Designing a minibinder against ribosomal protein uL5

A phenylalanine on a loop of the target, flanked by a glycine and a lysine, offers a binder an aromatic ring to gather around. The target is large ribosomal subunit protein uL5 from the Parcubacteria group, and the binder has 87 residues. All structures and binding effects here are computed, and none has been measured.

Target sequence: MSTLKQKFESKIISQVKKELGLSNDFEVPALKKVVINCGIGRFVAGDDKKDQKQSVVDEVSKILASISGQKPRENRAQKSIAGFKLREGDLIGLSVTLRGERMYSFLERFINTVLPRVRDFRGIPDKSVSPDGILNIGLKEHIVFPELTGEDFRRIYGMQITVVTKVVDRNQAMSLFKVLKVPFQK

Starting binder sequence: SELDEEKERFLSMLDEFREEMKKFKKNMDKMTLEQAEDEMDDLTEMFYEVMDEGQPYEGLYMEEMLDEAQEVSKAYEEFKKRKRRQQ

Here is the predicted structure of the unmutated complex.
């Protein structure tokens, strides 16, 4: 019973197919997933920050679960770099991957509520969309999410939102994002 | 706005880190062990700032930087061994 997913997919098919002159529904671009990332390496790296590690993990886990409706996963280093005190397996961040109804629900809130709360927001630059049709948005402060309360603001965390698409080129991605009403710069 | 500058801010931060790594590798042999440790601590802070913000750019901009970081790490470990043997 996904009304948001059905609503957006129907709108995507009708508007993007017409705009791009596509004759086949299988050619229509689609959203694949949204990834929400919070890097925490700077808060937990080094022996002098060992005592705050669990506190940071608990805070970020709660924050990501609150904004996404889904429990996050831990991101760990894939390589050891001894000089930089990085060991394979070190915790460096937390992330959530959203698909389907949760993805569309998050995007609607993000576009309509979170982005307008960003200080001095003037729209998303077109160049934030990669040649592969991936949209990357960085937030300096998680406080822009209305789901969060004063408990969630003990530390200020930056976040990255990545919208991954299934498209053949960047032009298809831009058409898709315009249907979603992503607020690009004029 | 913060969003307007995010990719450019990251790429500038990445370029600065890569330049500082180059300077450290070039000048390391002229440093005392204590000086090199202080410089490496500063580089490590920059490294984690890049790592924390770089996830969206994995596979595009990060691999070359990680290779460079491994080279610096190796050179620094060899430098520390040379300095300790001289004591």

At the start, the binder's three helices surround target Phe84, while its N-terminus lies near target Phe121, Ile137 and Lys140. Every substitution is in the binder. Each variant is built from and compared with the reference, the best design so far.

1. Q: Binder Phe47, in helix 2, rests against target Ile81, Phe84 and Leu86. What does F47L do? A: Predicted binding is much weaker, and the reference stays. The variant has no reliable pose, so its contacts cannot be read. Leucine is still hydrophobic, which suggests that this patch needs the size or flat face of a ring.

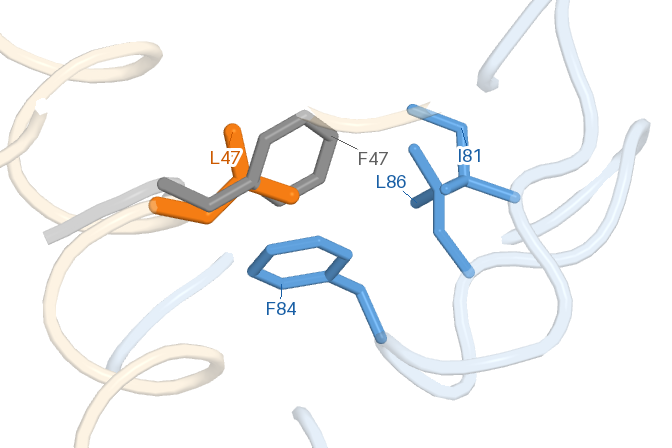
F47L beside target Ile81, Phe84 and Leu86, with the old side chain gray, the new one orange and target residues blue. The close-ups each come from a single predicted structure, whose polar contacts are dashed; the text goes by what most predictions agree on, which may be fewer bonds.

2. Q: Binder Asp52, also in helix 2, lies against target Gly39 and Ile40, hydrogen-bonds to the backbone of Gly41 and Arg42, and forms a salt bridge with Arg42. How does D52G fare? A: It is predicted to impair binding and is dropped. The binder's placement becomes uncertain. Glycine can neither reach that backbone nor pair with the arginine, and it may also loosen the helix.

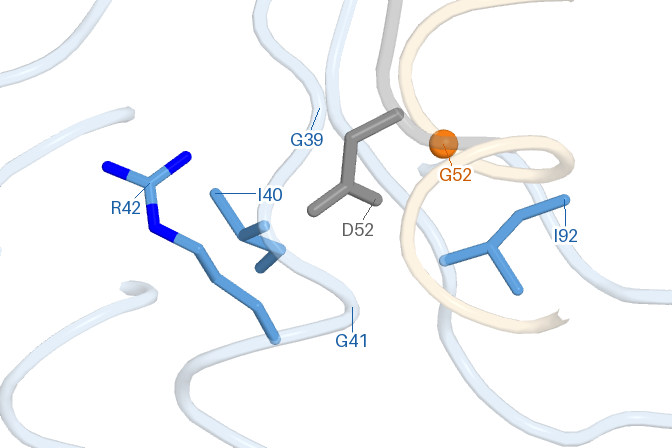
D52G with target Gly39, Ile40, Gly41, Arg42 and Ile92.

3. Q: Binder Asp4, in the N-terminal loop, touches target Pro125 and hydrogen-bonds to Gln185. What follows from D4Y? A: The modelled interface improves, and this variant becomes the reference. Tyr4 lies elsewhere, along target Gly138, Leu139 and Lys140, making a backbone-to-backbone hydrogen bond with Gly138. The ring probably helps seat the loop along this strand. Other contacts shift too: binder Asp67 gains a salt bridge with target Lys79, while binder Met21 leaves target Phe84.

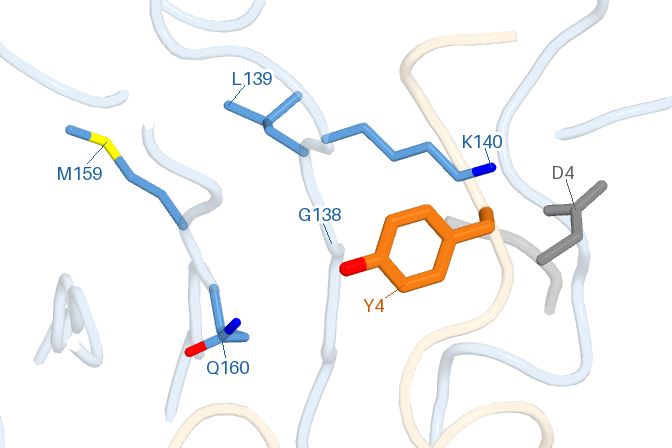
D4Y, with the old binder laid onto the new pose, near target Gly138, Leu139, Lys140 and Gln160.

4. Q: In helix 3, binder Asp67 pairs with target Lys79, and binder Ser73 hydrogen-bonds to the backbone of target Gly83. What happens with D67E and S73Q together? A: The variant is predicted to bind far worse and is set aside. Glu67 has no lasting contact, while Gln73 reaches target Ile81 and Ala82 and bonds to the Ala82 backbone. Longer side chains may overshoot their partners here, but neither substitution can be blamed alone.

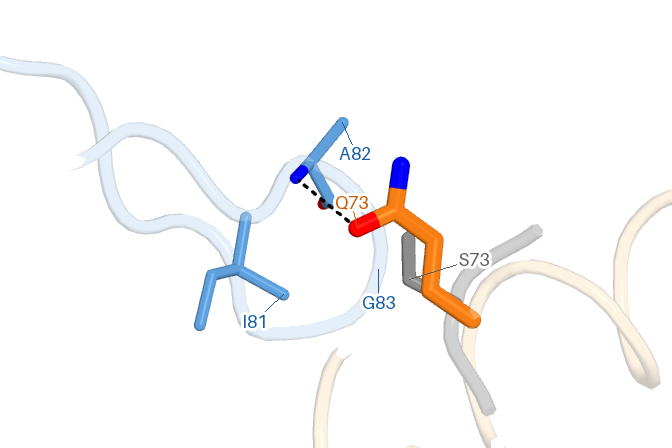
S73Q with target Ile81, Ala82 and Gly83.

5. Q: Binder Met51, in helix 2, only grazes target Leu86 and Ile92. Does M51Q matter? A: Predicted binding is about the same, so the reference keeps methionine. Gln51 settles against target Ile92, as does binder Gln55. This marginal position seems to accept a polar chain of similar length.

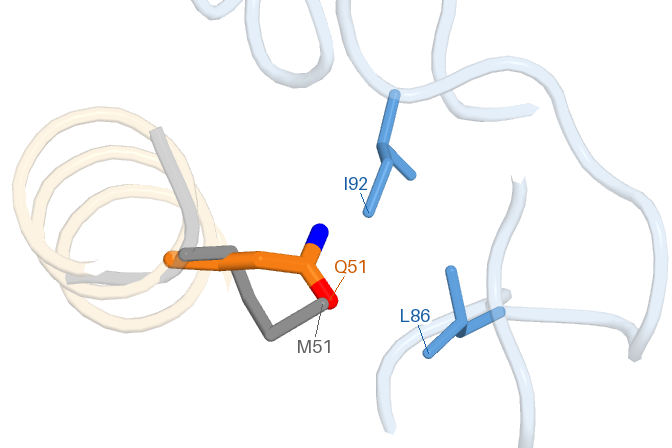
M51Q with target Leu86 and Ile92.

6. Q: What if M51T replaces that lightly engaged methionine while D52T replaces the aspartate holding target Gly41 and Arg42? A: The modelled interface deteriorates sharply, and the pair is discarded. No dependable pose emerges. Loss of the carboxylate is a likely cause, given D52G, although adjacent β-branched threonines could also strain the helix.

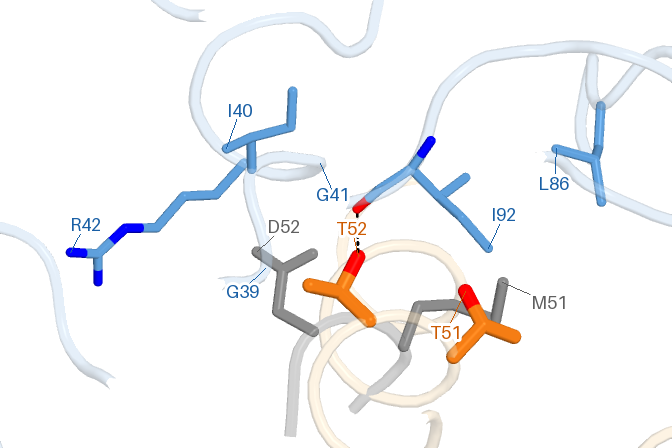
D52T and M51T with target Gly39, Ile40, Gly41, Arg42, Leu86 and Ile92.

7. Q: Binder Glu8, in helix 1, forms a salt bridge with target Lys127. What is the effect of E8I? A: Predicted binding is weaker, and glutamate stays. Ile8 still leans on the lysine but cannot pair with its charge, which probably matters more than nonpolar contact here. Binder Leu66 also loses touch with target Lys79.

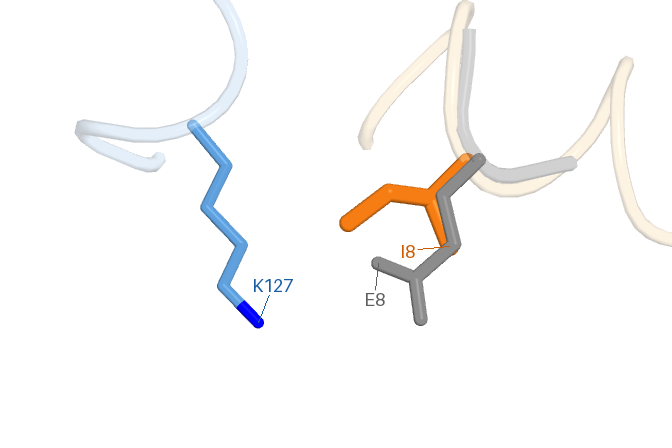
E8I with target Lys127.

8. Q: Binder Leu3 sits among target Val118, Phe121, Ile137 and Leu139, and binder Glu6, at the start of helix 1, meets target Gly138 and Gln160. How do L3Y and E6P fare together? A: They are predicted to improve binding, and both enter the reference. Tyr3 contacts target Phe121, Ile124, Pro125 and Ile137 and hydrogen-bonds to Ser128. Pro6 lies on target Asn136, Ile137 and Gly138, and binder Tyr4 gains a hydrogen bond to target Gln160. Tyrosine plausibly suits a hydrophobic hollow with a polar rim, and proline may steady the helix start, but their contributions cannot be separated.

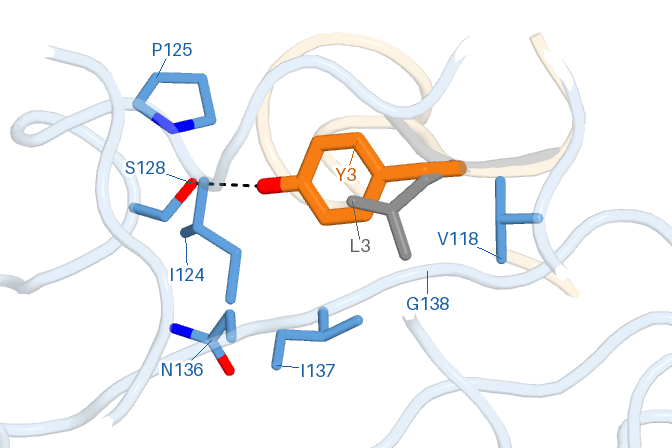
L3Y with target Val118, Ile124, Pro125, Ser128 and Ile137.

9. Q: Binder Tyr48, in helix 2, presses on target Gly41, Arg42, Ala45 and Leu86 and hydrogen-bonds to the backbone of Phe84 and Lys85. What does removing its hydroxyl with Y48F do? A: Predicted binding hardly changes, and the reference retains tyrosine. Phe48 keeps the same packing partners without the hydrogen bonds, so the ring appears to do most of the work.

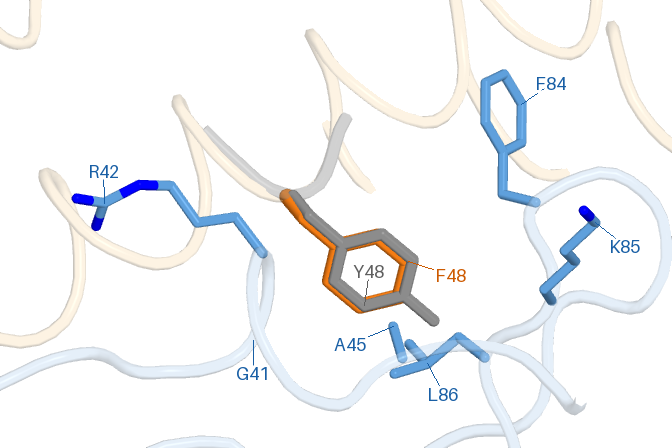
Y48F with target Gly41, Arg42, Ala45, Phe84, Lys85 and Leu86.

10. Q: Binder Tyr4 runs along target Gly138 to Lys140, bonding to the Gly138 backbone and to Gln160. What comes of Y4R? A: The variant is predicted to bind much worse and is not kept. Arg4 finds no stable partner, and binder Glu2 loses its backbone hydrogen bond with target Lys140. A flexible cation is probably a poor replacement for a ring beside that lysine.

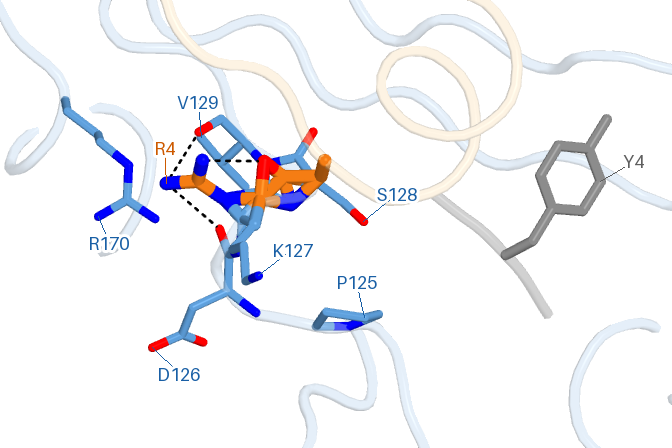
Y4R, with the old binder laid onto the new pose, near target Pro125, Asp126, Lys127 and Ser128.

11. Q: Binder Glu53, in helix 2, merely brushes target Gln160. What does E53N change? A: The modelled interface deteriorates, so Glu53 remains. Asn53 brushes the same glutamine, and its own contacts do not explain the result. Nearby, binder Asp52 loses packing against target Gly41 and binder Gln55 leaves target Ile92, hinting at an indirect effect.

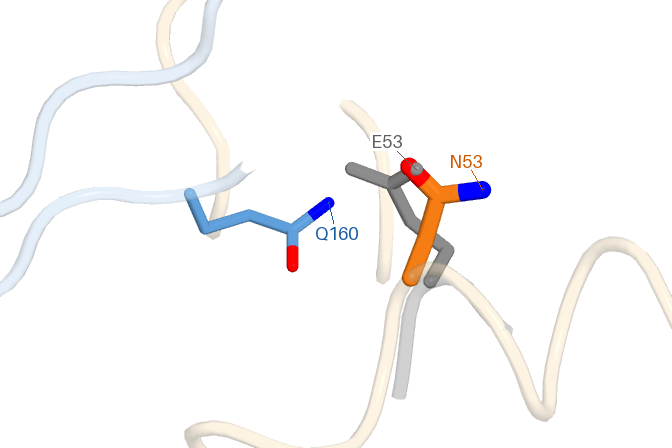
E53N with target Gln160.

12. Q: With binder Glu53 skimming target Gln160 and binder Gln70, in helix 3, resting on target Ile81, how do E53Y and Q70W perform? A: The pair is predicted to impair binding, and neither is adopted. Tyr53 scarcely reaches target Gln160, Trp70 only skims Ser80 and Ile81, and binder Asp52 loses a hydrogen bond to the target Ile40 backbone. Neither ring seems to find a pocket, though either substitution could be responsible.

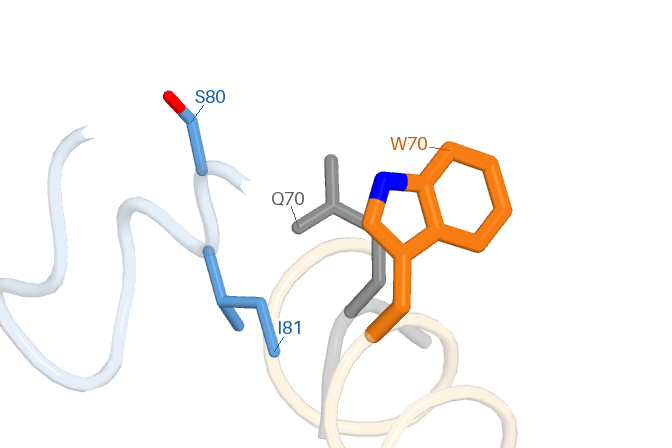
Q70W with target Ser80 and Ile81.

13. Q: Binder Tyr4 combines packing along target Gly138 to Lys140 with hydrogen bonds to Gly138 and Gln160. What is the outcome of Y4F? A: Predicted binding is weaker, and tyrosine is retained. Phe4 touches only target Lys140, and both the Gln160 bond and the backbone bond are gone. The hydroxyl may hold the ring where the backbone can pair with the strand.

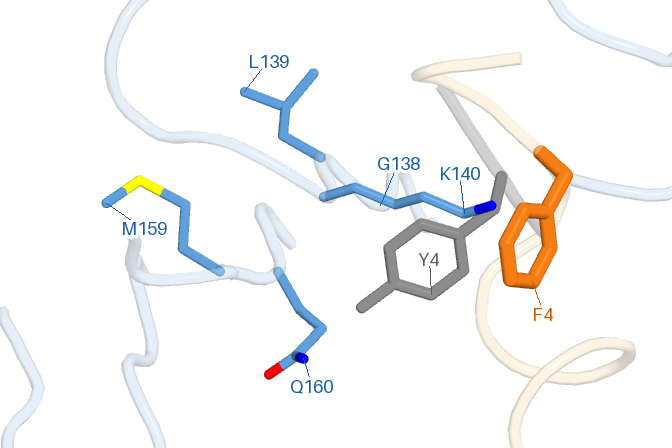
Y4F with target Gly138, Leu139, Lys140, Met159 and Gln160.

14. Q: Binder Glu77, in helix 3, makes glancing contact with target Gly83. What does the charge reversal E77K do? A: It leaves predicted binding essentially unchanged and is not carried forward. Lys77 has no persistent target contact, so this position is probably too peripheral for charge to count.

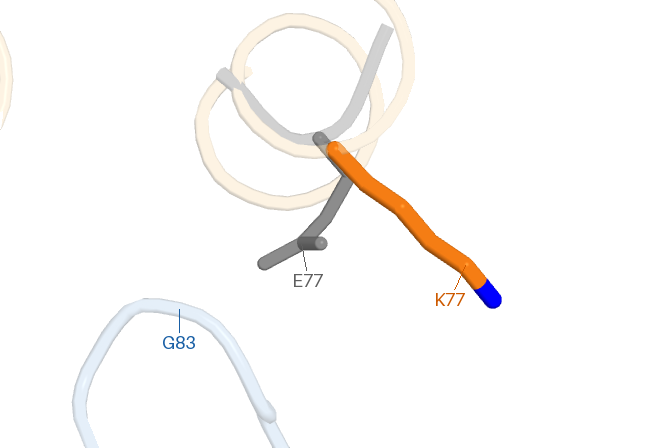
E77K with target Gly83.

15. Q: Binder Glu2, in the N-terminal loop, makes a backbone-to-backbone hydrogen bond with target Lys140 and lies near target Glu141. How does E2A turn out? A: The variant is predicted to bind better and becomes the reference. Ala2 preserves the backbone bond, and binder Ser1 gains a hydrogen bond to the backbone of target Arg119. Relief of repulsion between the glutamates is the likely reason.

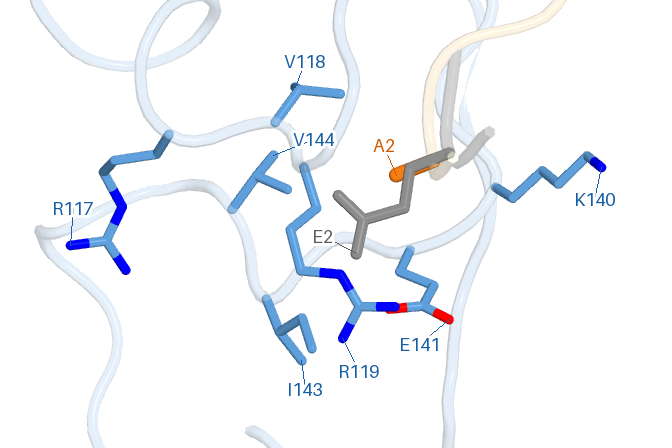
E2A with target Val118, Arg119, Lys140 and Glu141.

16. Q: With Ala2 in place, binder Tyr4 still lies along target Gly138 to Lys140 and bonds to Gly138 and Gln160. What does Y4F do in this setting? A: It is again predicted to bind worse, and the reference stands. Phe4 moves to target Phe121, Ile124, Pro125 and Ile137, the hollow that held binder Tyr3. The loop slips by a residue, with binder Ser1 now bonding to target Lys140 and binder Tyr3 to target Gly138. This suggests that the Tyr4 hydroxyl helps fix the loop's register.

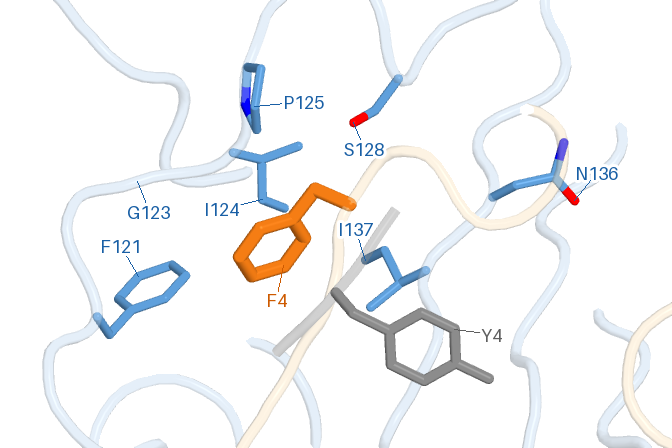
Y4F, with the old binder laid onto the new pose, near target Phe121, Ile124, Pro125, Ser128 and Ile137.

The best design is variant 15, which carries E2A, L3Y, D4Y and E6P. It is predicted to bind far better than the starting design, and its interface is modelled with confidence.

Final binder sequence: SAYYEPKERFLSMLDEFREEMKKFKKNMDKMTLEQAEDEMDDLTEMFYEVMDEGQPYEGLYMEEMLDEAQEVSKAYEEFKKRKRRQQ

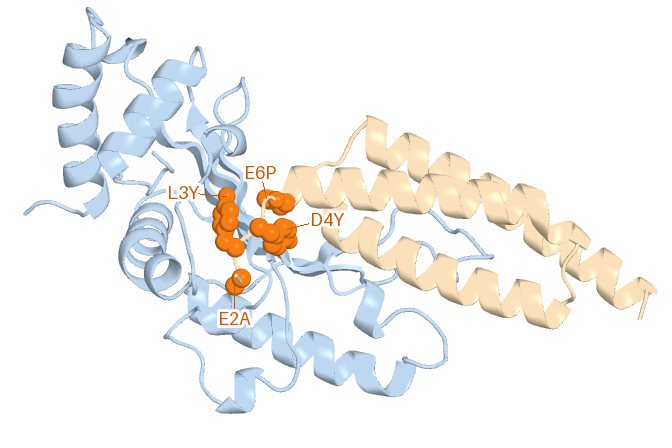
The whole final complex, with the target pale blue, the binder pale orange and side chains that differ from the start shown as orange spheres.

What does this target want from a binder? In the helical core, the predictions favor an aromatic ring at binder position 47 against target Ile81, Phe84 and Leu86, and aspartate at 52 for target Arg42 and the adjoining backbone. Position 48 accepts tyrosine or phenylalanine. Glutamate is favored at 8, opposite target Lys127, and at 53, for less clear reasons. Positions 51 and 77 tolerate glutamine and lysine, respectively.

At the N-terminus, where all the predicted gains arise, they favor a small neutral residue at 2, tyrosine at 4 to span target Gly138 to Lys140 and reach Gln160, and Tyr3 together with Pro6. They argue against an acid beside target Glu141, arginine or phenylalanine at 4, leucine at 47 and loss of the carboxylate at 52. Lengthening 67 and 73 together, or placing large rings at both 53 and 70, is also predicted to weaken binding.